Reshaping an antibody against a Shewanella HIT domain protein

The starting design is an antibody Fv whose loops rest across a largely helical face of its target, a HIT domain-containing protein from an uncultured Shewanella species. All structures and effects described here are predictions from a structural model, plausible but untested by experiment.

Target sequence: MAFELDKQLEKETVKIISLPLCDVLLSKEDIGPWLILVPRVENKTEIFQLTLEDQRQLLQESSLISEMLKIEFNADKMNVAAIGNVVPQLHVHHVARFYNDAIWPKPIWGNTSGQQMSENKLNRVIEQISTYLNASSSITGL

Starting design: VH: EVQLVESGGGLVQPGGSLRLSCAASGFDISSFYAHWVRQAPGKGLEWVASINLYNDVTYYADSVKGRFTISADTSKNTAYLQMNSLRAEDTAVYYCARRLPLGKTYWGQGTLVTVSS VL: DIQMTQSPSSLSASVGDRVTITCRASQRVYRHNYVAWYQQKPGKAPKLLIYSASILQSGVPSRFSGSRSGTDFTLTISSLQPEDFATYYCQQLYGSGRWTFGQGTKVEIK

Computed backbone of the complex, before any changes:
């Protein structure tokens, strides 16, 4: 069976780009930016179920996303987590956190208001992230 | 064509105030950073202030902290620098700049601020 | 903050010469360090030449190039032209929304 993105993730996000292993999804919620990496490997719920090669690749792609959010959005802290209590499909959250964000110092999971980005803000975030990731891919072959 | 236009410079006495504006036109407003940089006569470039338009977080050089306030109105694609308690050493050409992804940056032509009795 | 130490402070060169200007960052720079190079002529705003350490800005002549080795960043003009006399600045854009500039290098043509 071919890989298929969970319908709930698809509904709640916009796909930015595909990296060699992961789809990069952006949450529509106005906290973060909040990116979700989904390894395109069927029937996986946990990181340890990936091959060692894919685990290393996931870490490389996660590190690229985390560094991008620190550099391009000047995040004060990265929060990185795999939760999966509602959506069991393996996906790894990457949330840019700021000392002035509405939820600081709590984790965002269970604490968001659910407020959505405006269409203008969403499009601006998509453009900034995709520009960075396309340039990084062309430079290093990641 | 991308253009950044500063305004609001002029002559002001020490202790006075000025408000600088920087209107952006000619490109998609995808940039999340606006910056002010100044250059005193015969001197190098000195960063003054930045705002992250994604979340309105602001940053200031120590020389201006507490006296200057950067802000922006994204609906007008305009950034501002409110300058209070001005001193002679604040005399400079003030440039605005907008940072795009990868650190690509557009600059205005500058507006002169002179602080003199 | 990352300080940028630029050298030399000035130089004189002839048309056709190869010119090299160096900036050293005070701290180790990560994979995606954003360093830019600017040209500034008297009475004008800085003009972006190079961003992301090595990417040439559109419309900038190919005689300009930028490179990185560790914490050292270099601007090279392969064959100096009369219009290249100016002051050159390096800039870092990495970390916390704060910018820092090198002190500038004045390039004079003999």
């Amino acid at each position: 069976m071919a890989f298929e993105l969970d319908k709930q993730l698809e509904k709640e996000t916009v796909k930015i780009i595909s990296l060699p292993l992961c789809d990069v999804l952006l949450s529509k919620e106005d906290i973060g930016p909040w990116l979700i990496l989904v390894p395109r490997v069927e029937n996986k719920t946990e990181i340890f179920q990936l091959t060692l090669e894919d685990q290393r690749q996931l870490l490389q792609e996660s590190s690229l996303i985390s560094e991008m959010l620190k550099i391009e959005f000047n995040a004060d802290k990265m929060n990185v987590a795999a939760i999966g209590n509602v959506v069991p499909q393996l996906h790894v959250h990457h949330v840019a956190r700021f000392y002035n964000d509405a939820i600081w110092p709590k984790p965002i999971w269970g604490n968001t208001s659910g407020q959505q980005m405006s269409e203008n803000k969403l499009n601006r975030v998509i453009e900034q992230i995709s520009t960075y990731l396309n340039a990084s891919s062309s430079i290093t072959g990641l | 064509e991308v253009q950044l236009v500063e305004s609001g410079g002029g002559l002001v006495q020490p202790g006075g105030s000025l408000r600088l504006s920087c209107a952006a036109s000619g490109f998609d407003i995808s940039s999340f950073y606006a910056h002010w940089v100044r250059q005193a006569p015969g001197k190098g470039l000195e960063w003054v202030a930045s705002i992250n338009l994604y979340n309105d977080v602001t940053y200031y050089a120590d020389s201006v902290k507490g006296r200057f306030t950067i802000s922006a109105d994204t609906s007008k694609n305009t950034a501002y620098l409110q300058m209070n308690s001005l001193r002679a050493e604040d005399t400079a050409v003030y440039y605005c700049a907008r940072r795009l992804p990868l650190g690509k940056t557009y600059w205005g032509q500058g507006t002169l601020v002179t602080v003199s009795s | 903050d990352i300080q940028m130490t630029q050298s030399p402070s000035s130089l004189s060169a002839s048309v056709g010469d190869r010119v090299t200007i160096t900036c050293r960052a005070s701290q180790r720079v990560y994979r995606h360090n954003y360093v830019a190079w600017y040209q500034q002529k008297p009475g004008k705003a800085p003009k972006l030449l190079i961003y992301s350490a090595s990417i040439l800005q559109s419309g900038v002549p190919s005689r300009f190039s930028g490179s990185r080795s560790g914490t050292d960043f270099t601007l090279t003009i392969s064959s100096l032209q009369p219009e290249d006399f100016a002051t050159y600045y390096c800039q870092q854009l990495y970390g916390s929304g704060r910018w820092t500039f090198g002190q500038g290098t004045k390039v004079e043509i003999k």

Numbering runs sequentially along each chain. The heavy chain covers the target helix from K121 to A135 and reaches the loops around G32 and F98. The light chain lies along target E67 and I71, and the two chains meet over target E72 and N74. Each mutant is compared with the parent sequence, the best design up to that point.

What happens with heavy-chain Y54F and N55D plus light-chain Y34F? Heavy-chain Y54 sits among target G32, P33, F73, K121 and V125 and hydrogen-bonds to the G32 backbone. Heavy-chain N55 touches target F98, and light-chain Y34 hydrogen-bonds to target E72.

Result: Predicted binding is greatly reduced, and the antibody can no longer be placed reliably. Removing two hydrogen-bonding hydroxyls is a plausible cause, though the added negative charge may also matter.

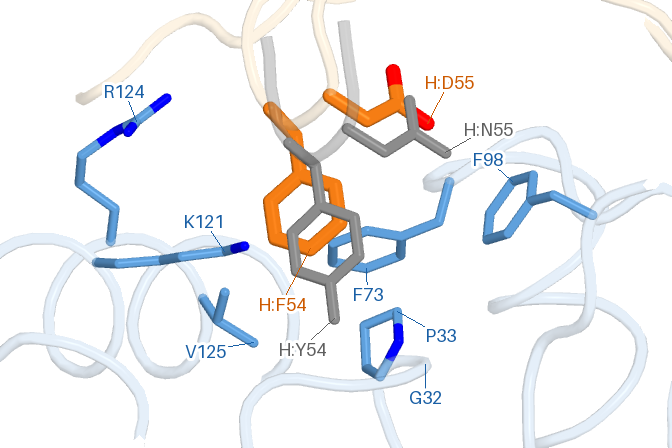
Heavy-chain Y54F and N55D near target G32, P33, F73 and F98, with old side chains in gray, new ones in orange and target residues in blue. Only one of the repeated predictions is pictured each time, with dashes for its possible hydrogen bonds; the description keeps to bonds found in a majority of the models.

What about heavy-chain S30G and N52Q? The serine rests against target E127, and the asparagine hydrogen-bonds to the backbone of target F73.

Result: Predicted binding is about unchanged, so the parent sequence stays. The longer glutamine keeps the bond and leans on F73, while the glycine only grazes target R124 and its neighbors lose contacts. Gains and losses may cancel.

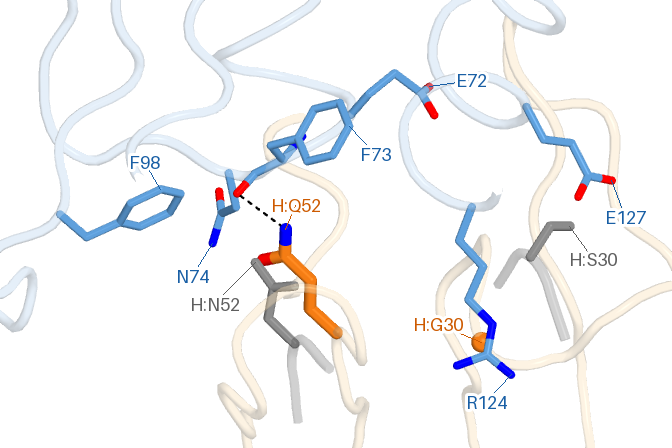
Heavy-chain N52Q and S30G with target F73, R124 and E127.

How does heavy-chain I29M fare alongside light-chain R31G and S96D? The isoleucine has no lasting target contact, the arginine forms a salt bridge with target E67, and the serine's backbone hydrogen-bonds to target N74.

Result: The combination is expected to hurt. The salt bridge disappears, neither methionine nor aspartate engages the target, and the N74 bond shifts to light-chain G95. The lost charge pair is a likely contributor, but it is not tested alone.

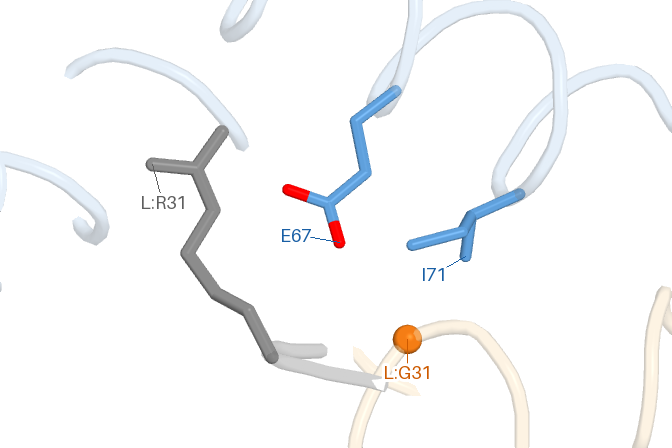
Light-chain R31G near target E67 and I71, with the old binder laid onto the new pose.

What does light-chain G97A do? This glycine only brushes target N74.

Result: Predicted binding is essentially unchanged, and the substitution is not kept. Alanine is just as loosely engaged, suggesting room for a methyl group but little for it to touch.

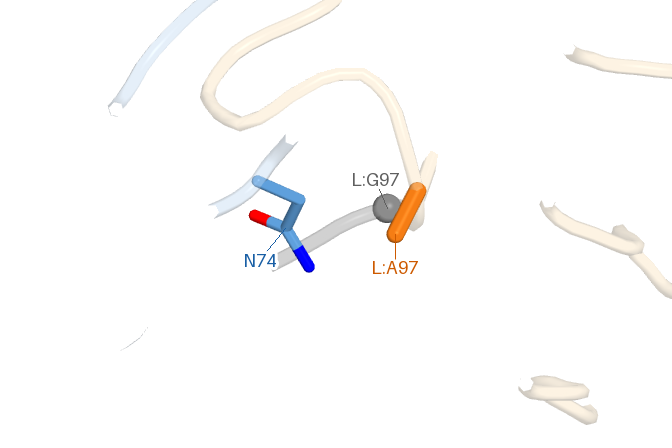
Light-chain G97A beside target N74.

What follows from heavy-chain L102Q? The leucine lies against target Y132 and A135, and its backbone hydrogen-bonds to target E72.

Result: Predicted binding is sharply reduced. Glutamine retains only the A135 contact. A polar amide is probably a poor partner for a patch made of an aromatic ring and a methyl group.

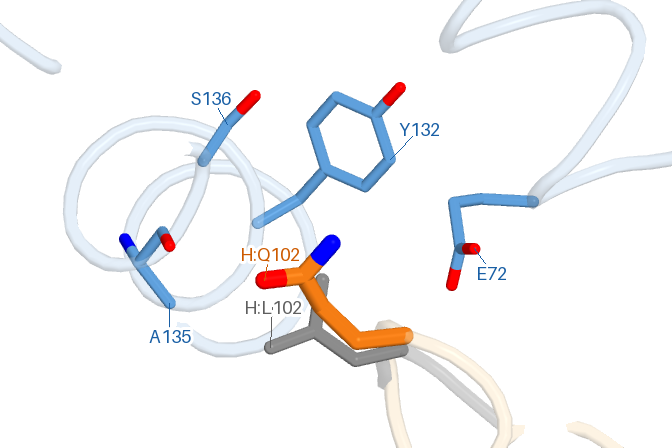
Heavy-chain L102Q with target E72, Y132, A135 and S136.

And heavy-chain L102W, replacing the same leucine over target Y132 and A135?

Result: Little change in binding is predicted, so leucine stays. Tryptophan covers both residues, reaches target L64, I139 and T140, and hydrogen-bonds to the Y132 backbone, while the E72 bond and some contacts elsewhere go. Nonpolar coverage of Y132 seems to matter more here than extra size.

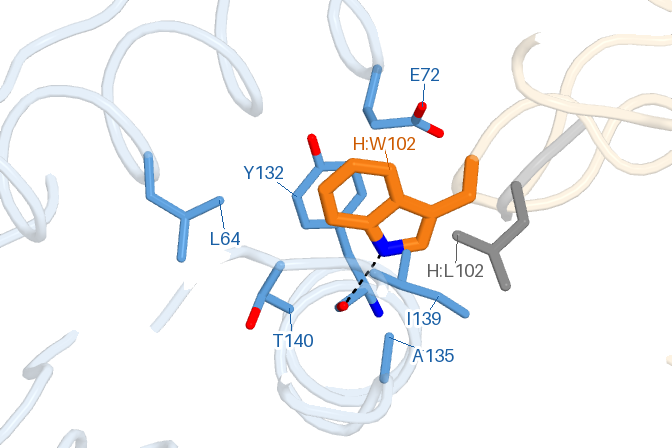
Heavy-chain L102W among target L64, Y132, A135, I139 and T140.

What is the effect of heavy-chain Y59I? The tyrosine hydrogen-bonds to target N74.

Result: Predicted binding holds about level, and the parent sequence is retained. Isoleucine makes no stable contact, which suggests that this hydrogen bond contributes little.

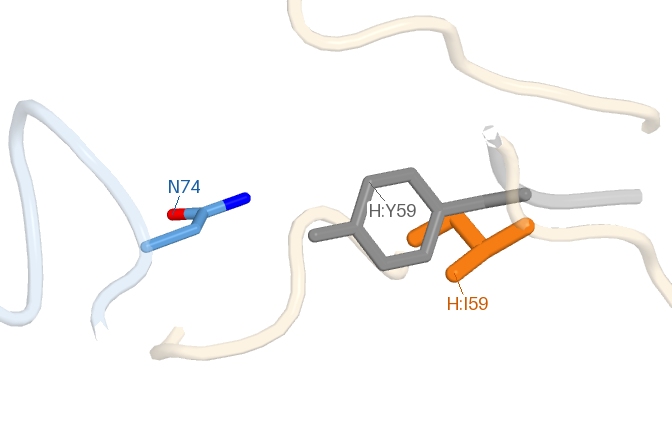
Heavy-chain Y59I beside target N74.

How do heavy-chain N52Q and V57N behave with light-chain H32N? Heavy-chain N52 bonds to the target F73 backbone, the valine skims target N100, and the histidine touches target E67 and hydrogen-bonds to target Y132.

Result: Predicted binding is improved, and this mutant becomes the parent sequence. Heavy-chain Q52 keeps the F73 bond, heavy-chain N57 hydrogen-bonds to target N100, and light-chain N32 settles against target I139, bonding to its backbone. An amide plausibly suits polar N100 better than valine does, although the gain belongs to the three substitutions together.

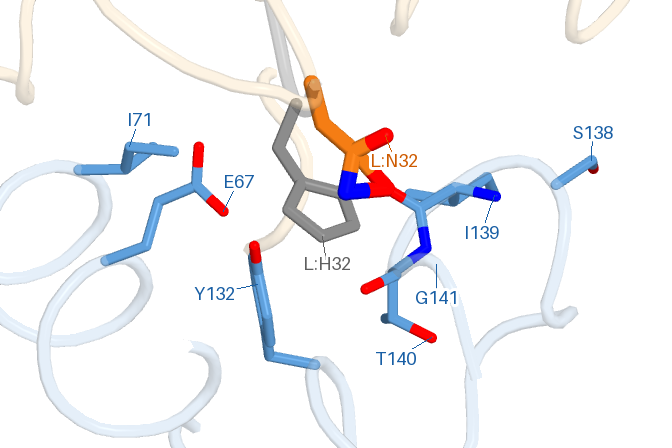
Light-chain H32N with target E67, Y132 and I139.

What comes of light-chain N32H and G95T? The asparagine holds target I139, and the glycine lightly touches target K70, I71 and N74.

Result: Predicted binding is about unchanged, and neither is adopted. The restored histidine hydrogen-bonds to target E67 and Y132, while threonine only grazes N74. Light-chain position 32 appears to accept either arrangement, hinting that the preceding gain owes more to the heavy chain.

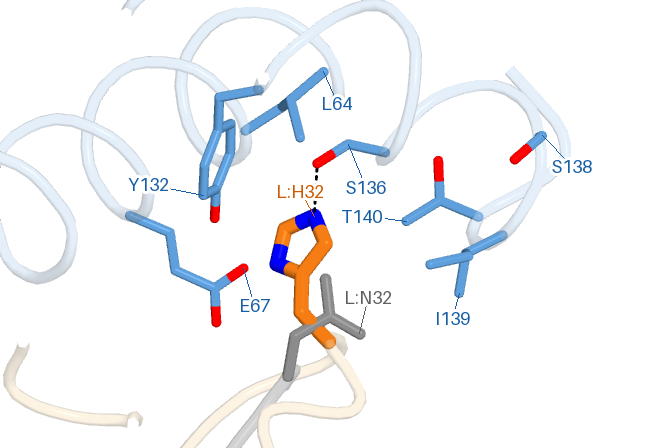
Light-chain N32H among target E67, Y132 and I139.

What about light-chain Y34Q and Y94E? Light-chain Y34 contacts target I71, E72 and Y132, with a hydrogen bond to E72, while light-chain Y94 now just brushes target N74.

Result: The pair is expected to hurt. Glutamine keeps only the I71 contact, and glutamate finds no steady partner. The lost ring contacts may be responsible, as may a new negative charge near the target's acidic E67 and E72.

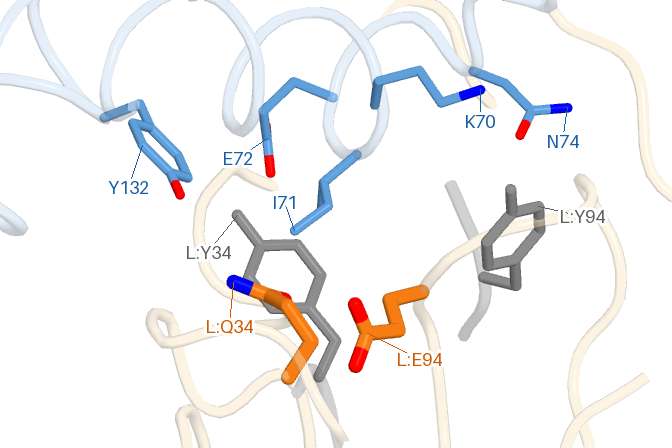
Light-chain Y34Q and Y94E with target I71, E72, N74 and Y132.

How do heavy-chain Y54K and N55E fare? The tyrosine still occupies the site lined by target G32, P33, F73, K121 and V125, and the asparagine is at the fringe of target F98.

Result: A large reduction in binding is predicted, with no dependable placement of the antibody. Lysine probably cannot fill in for the ring, especially beside positive K121. Both mutants at heavy-chain position 54 also make its neighbor acidic, however, so the two effects cannot be separated.

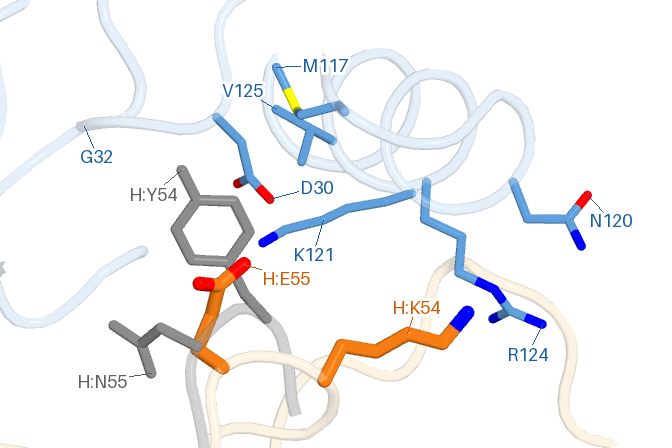
Heavy-chain Y54K and N55E laid onto the earlier design's pose, near target G32, K121, R124 and V125.

What happens with heavy-chain S30T and L102Y? The serine skims target R124 and E127, and the leucine contacts target Y132 and A135 while its backbone bonds to target E72.

Result: Predicted binding stays much the same, as does the parent sequence. Threonine remains peripheral. Tyrosine preserves the leucine's contacts, bonds to the Y132 backbone and reaches target S136 and I139. Again, an aromatic ring seems an adequate replacement for leucine without offering an advantage.

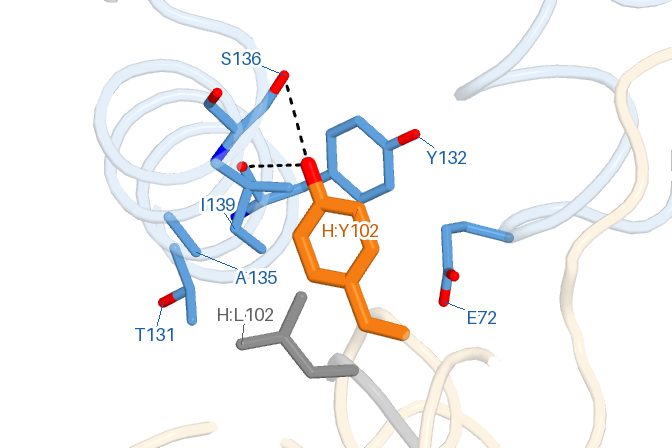
Heavy-chain L102Y with target E72, Y132, A135, S136 and I139.

What does heavy-chain L100S do? This leucine has no persistent contact with the target.

Result: Predicted binding is reduced. Serine makes no contact either, but heavy-chain P101 loses target Q128, and heavy-chain Y33 and L102 lose their hydrogen bonds to target E72. The leucine may support the loop's shape from behind.

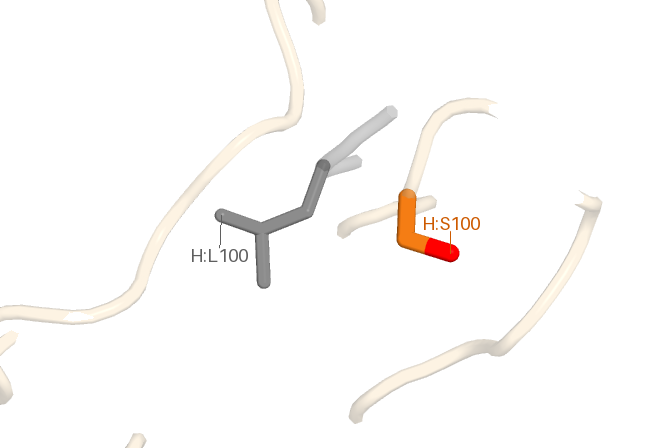
Heavy-chain L100S, with no target residue close enough to be drawn.

What about heavy-chain Y59R, which replaces the tyrosine bonded to target N74?

Result: This substitution is expected to hurt, even though arginine forms a salt bridge with target D76. The contacts do not explain the outcome, since isoleucine gave up the same N74 bond at no apparent cost.

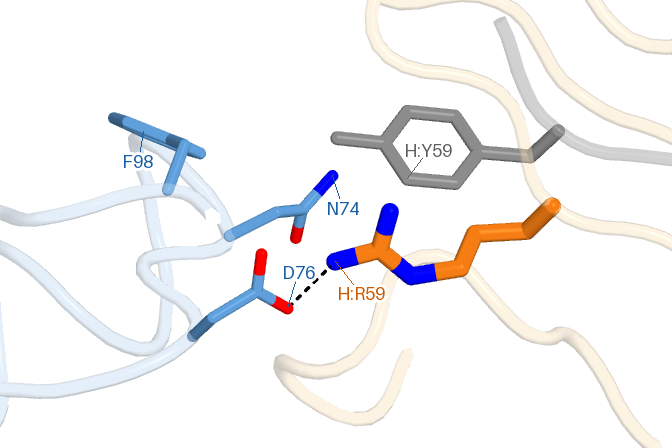
Heavy-chain Y59R with target N74, D76 and F98.

How do heavy-chain S30G and A34M behave together? The serine lightly touches target R124 and E127, and the alanine has no stable target contact.

Result: They are expected to help, and both enter the parent sequence. Neither new residue engages the target much, but their loop does: heavy-chain D28 forms a salt bridge with target R124, and heavy-chain S31 and F32 meet target E127, while a few contacts elsewhere are lost. A flexible glycine and a bulkier methionine may reposition the loop against the helix. S30G appeared earlier in a neutral pair, which hints at a role for methionine without isolating it.

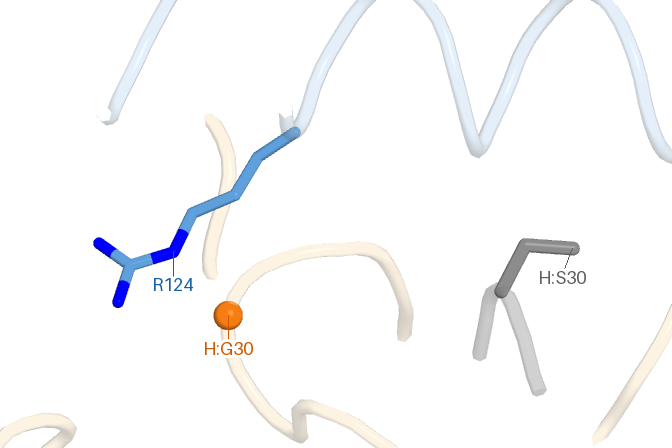
Heavy-chain S30G near target R124, with the old binder laid onto the new pose.

What is the effect of heavy-chain Y33P? The tyrosine rests on target E72 and hydrogen-bonds to its backbone.

Result: Predicted binding is improved, and proline is carried forward. It scarcely touches the target, but heavy-chain Q52 switches its bond from the target F73 backbone to that of E72, and heavy-chain P101 now contacts E72 too. Heavy-chain Y54 regains a backbone bond to target K121, while heavy-chain Y59 loses its bond to target N74. Proline may stiffen the loop or make room for its neighbors.

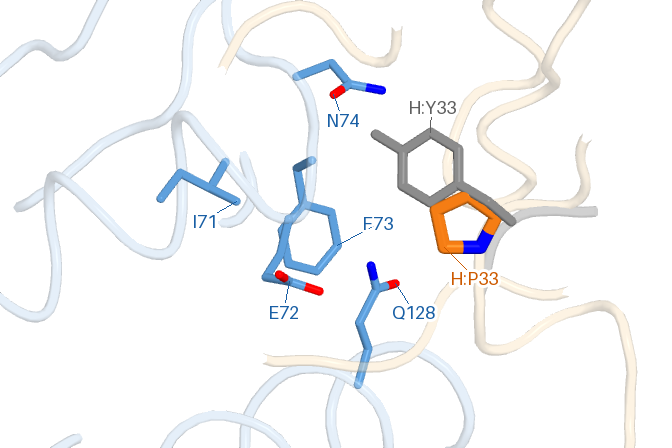
Heavy-chain Y33P with target E72, F73 and Q128.

What follows from heavy-chain N57E and P101Q? The asparagine hydrogen-bonds to target N100, and the proline sits against target E72, T131 and Y132.

Result: Predicted binding is greatly reduced. Glutamate loses the N100 bond, and glutamine exchanges the E72 contact for one with target A135. The missing bond, a loop loosened by losing proline, or both could account for it.

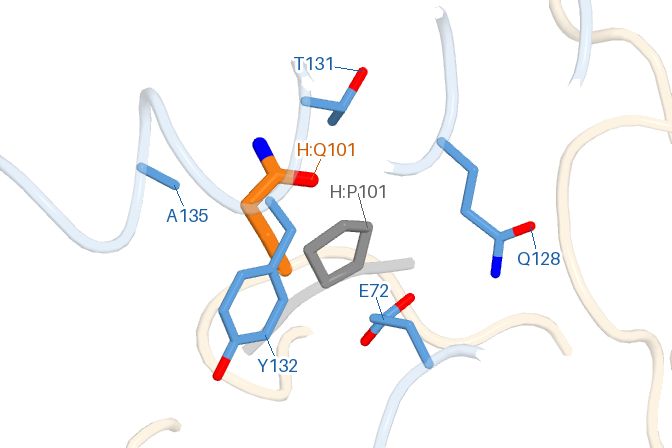
Heavy-chain P101Q with target E72, T131, Y132 and A135.

The best design overall carries heavy-chain S30G, Y33P, A34M, N52Q and V57N with light-chain H32N. Its predicted binding is greatly improved over the start, and its interface is modelled with confidence.

Final design: VH: EVQLVESGGGLVQPGGSLRLSCAASGFDIGSFPMHWVRQAPGKGLEWVASIQLYNDNTYYADSVKGRFTISADTSKNTAYLQMNSLRAEDTAVYYCARRLPLGKTYWGQGTLVTVSS VL: DIQMTQSPSSLSASVGDRVTITCRASQRVYRNNYVAWYQQKPGKAPKLLIYSASILQSGVPSRFSGSRSGTDFTLTISSLQPEDFATYYCQQLYGSGRWTFGQGTKVEIK

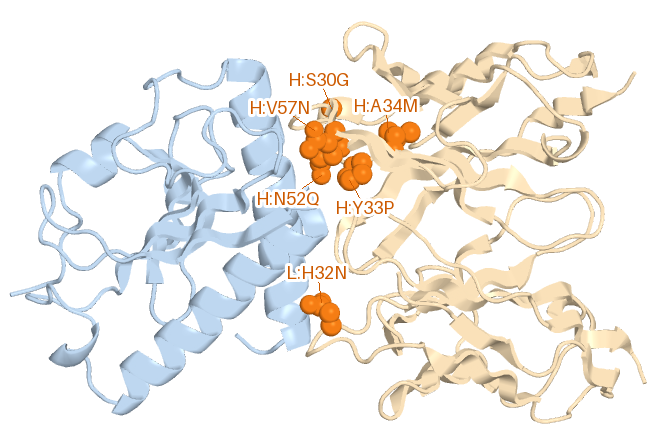
The whole final complex, with the target in pale blue, the binder in pale orange and side chains that differ from the start as orange spheres.

Against this target, the predictions favor nonpolar contact along the helix bearing T131, Y132 and A135. Heavy-chain P101 supplies some, and heavy-chain position 102 adds more with leucine or an aromatic ring. They also favor keeping tyrosine at heavy-chain position 54, beside target G32, P33 and F73, and at light-chain position 34, beside target I71 and Y132, though the evidence for these tyrosines and for P101 comes from combined substitutions.

Around that core, the favored design matches polar partners. Light-chain R31 and heavy-chain R99 pair with target E67 and E72, heavy-chain D28 pairs with target R124, and the amides of heavy-chain Q52 and N57 bond to the target's E72 backbone and N100. Residues with little direct contact seem to matter through loop shape, notably heavy-chain P33, L100 and the G30 and M34 pair.

The predictions argue against glutamine at heavy-chain position 102, serine at 100 and arginine at 59. Every mutant that introduces an acidic residue also fares worse, though always alongside other substitutions. Extra contacts alone are a poor guide: larger rings and a new salt bridge can touch more of the target without improving predicted binding.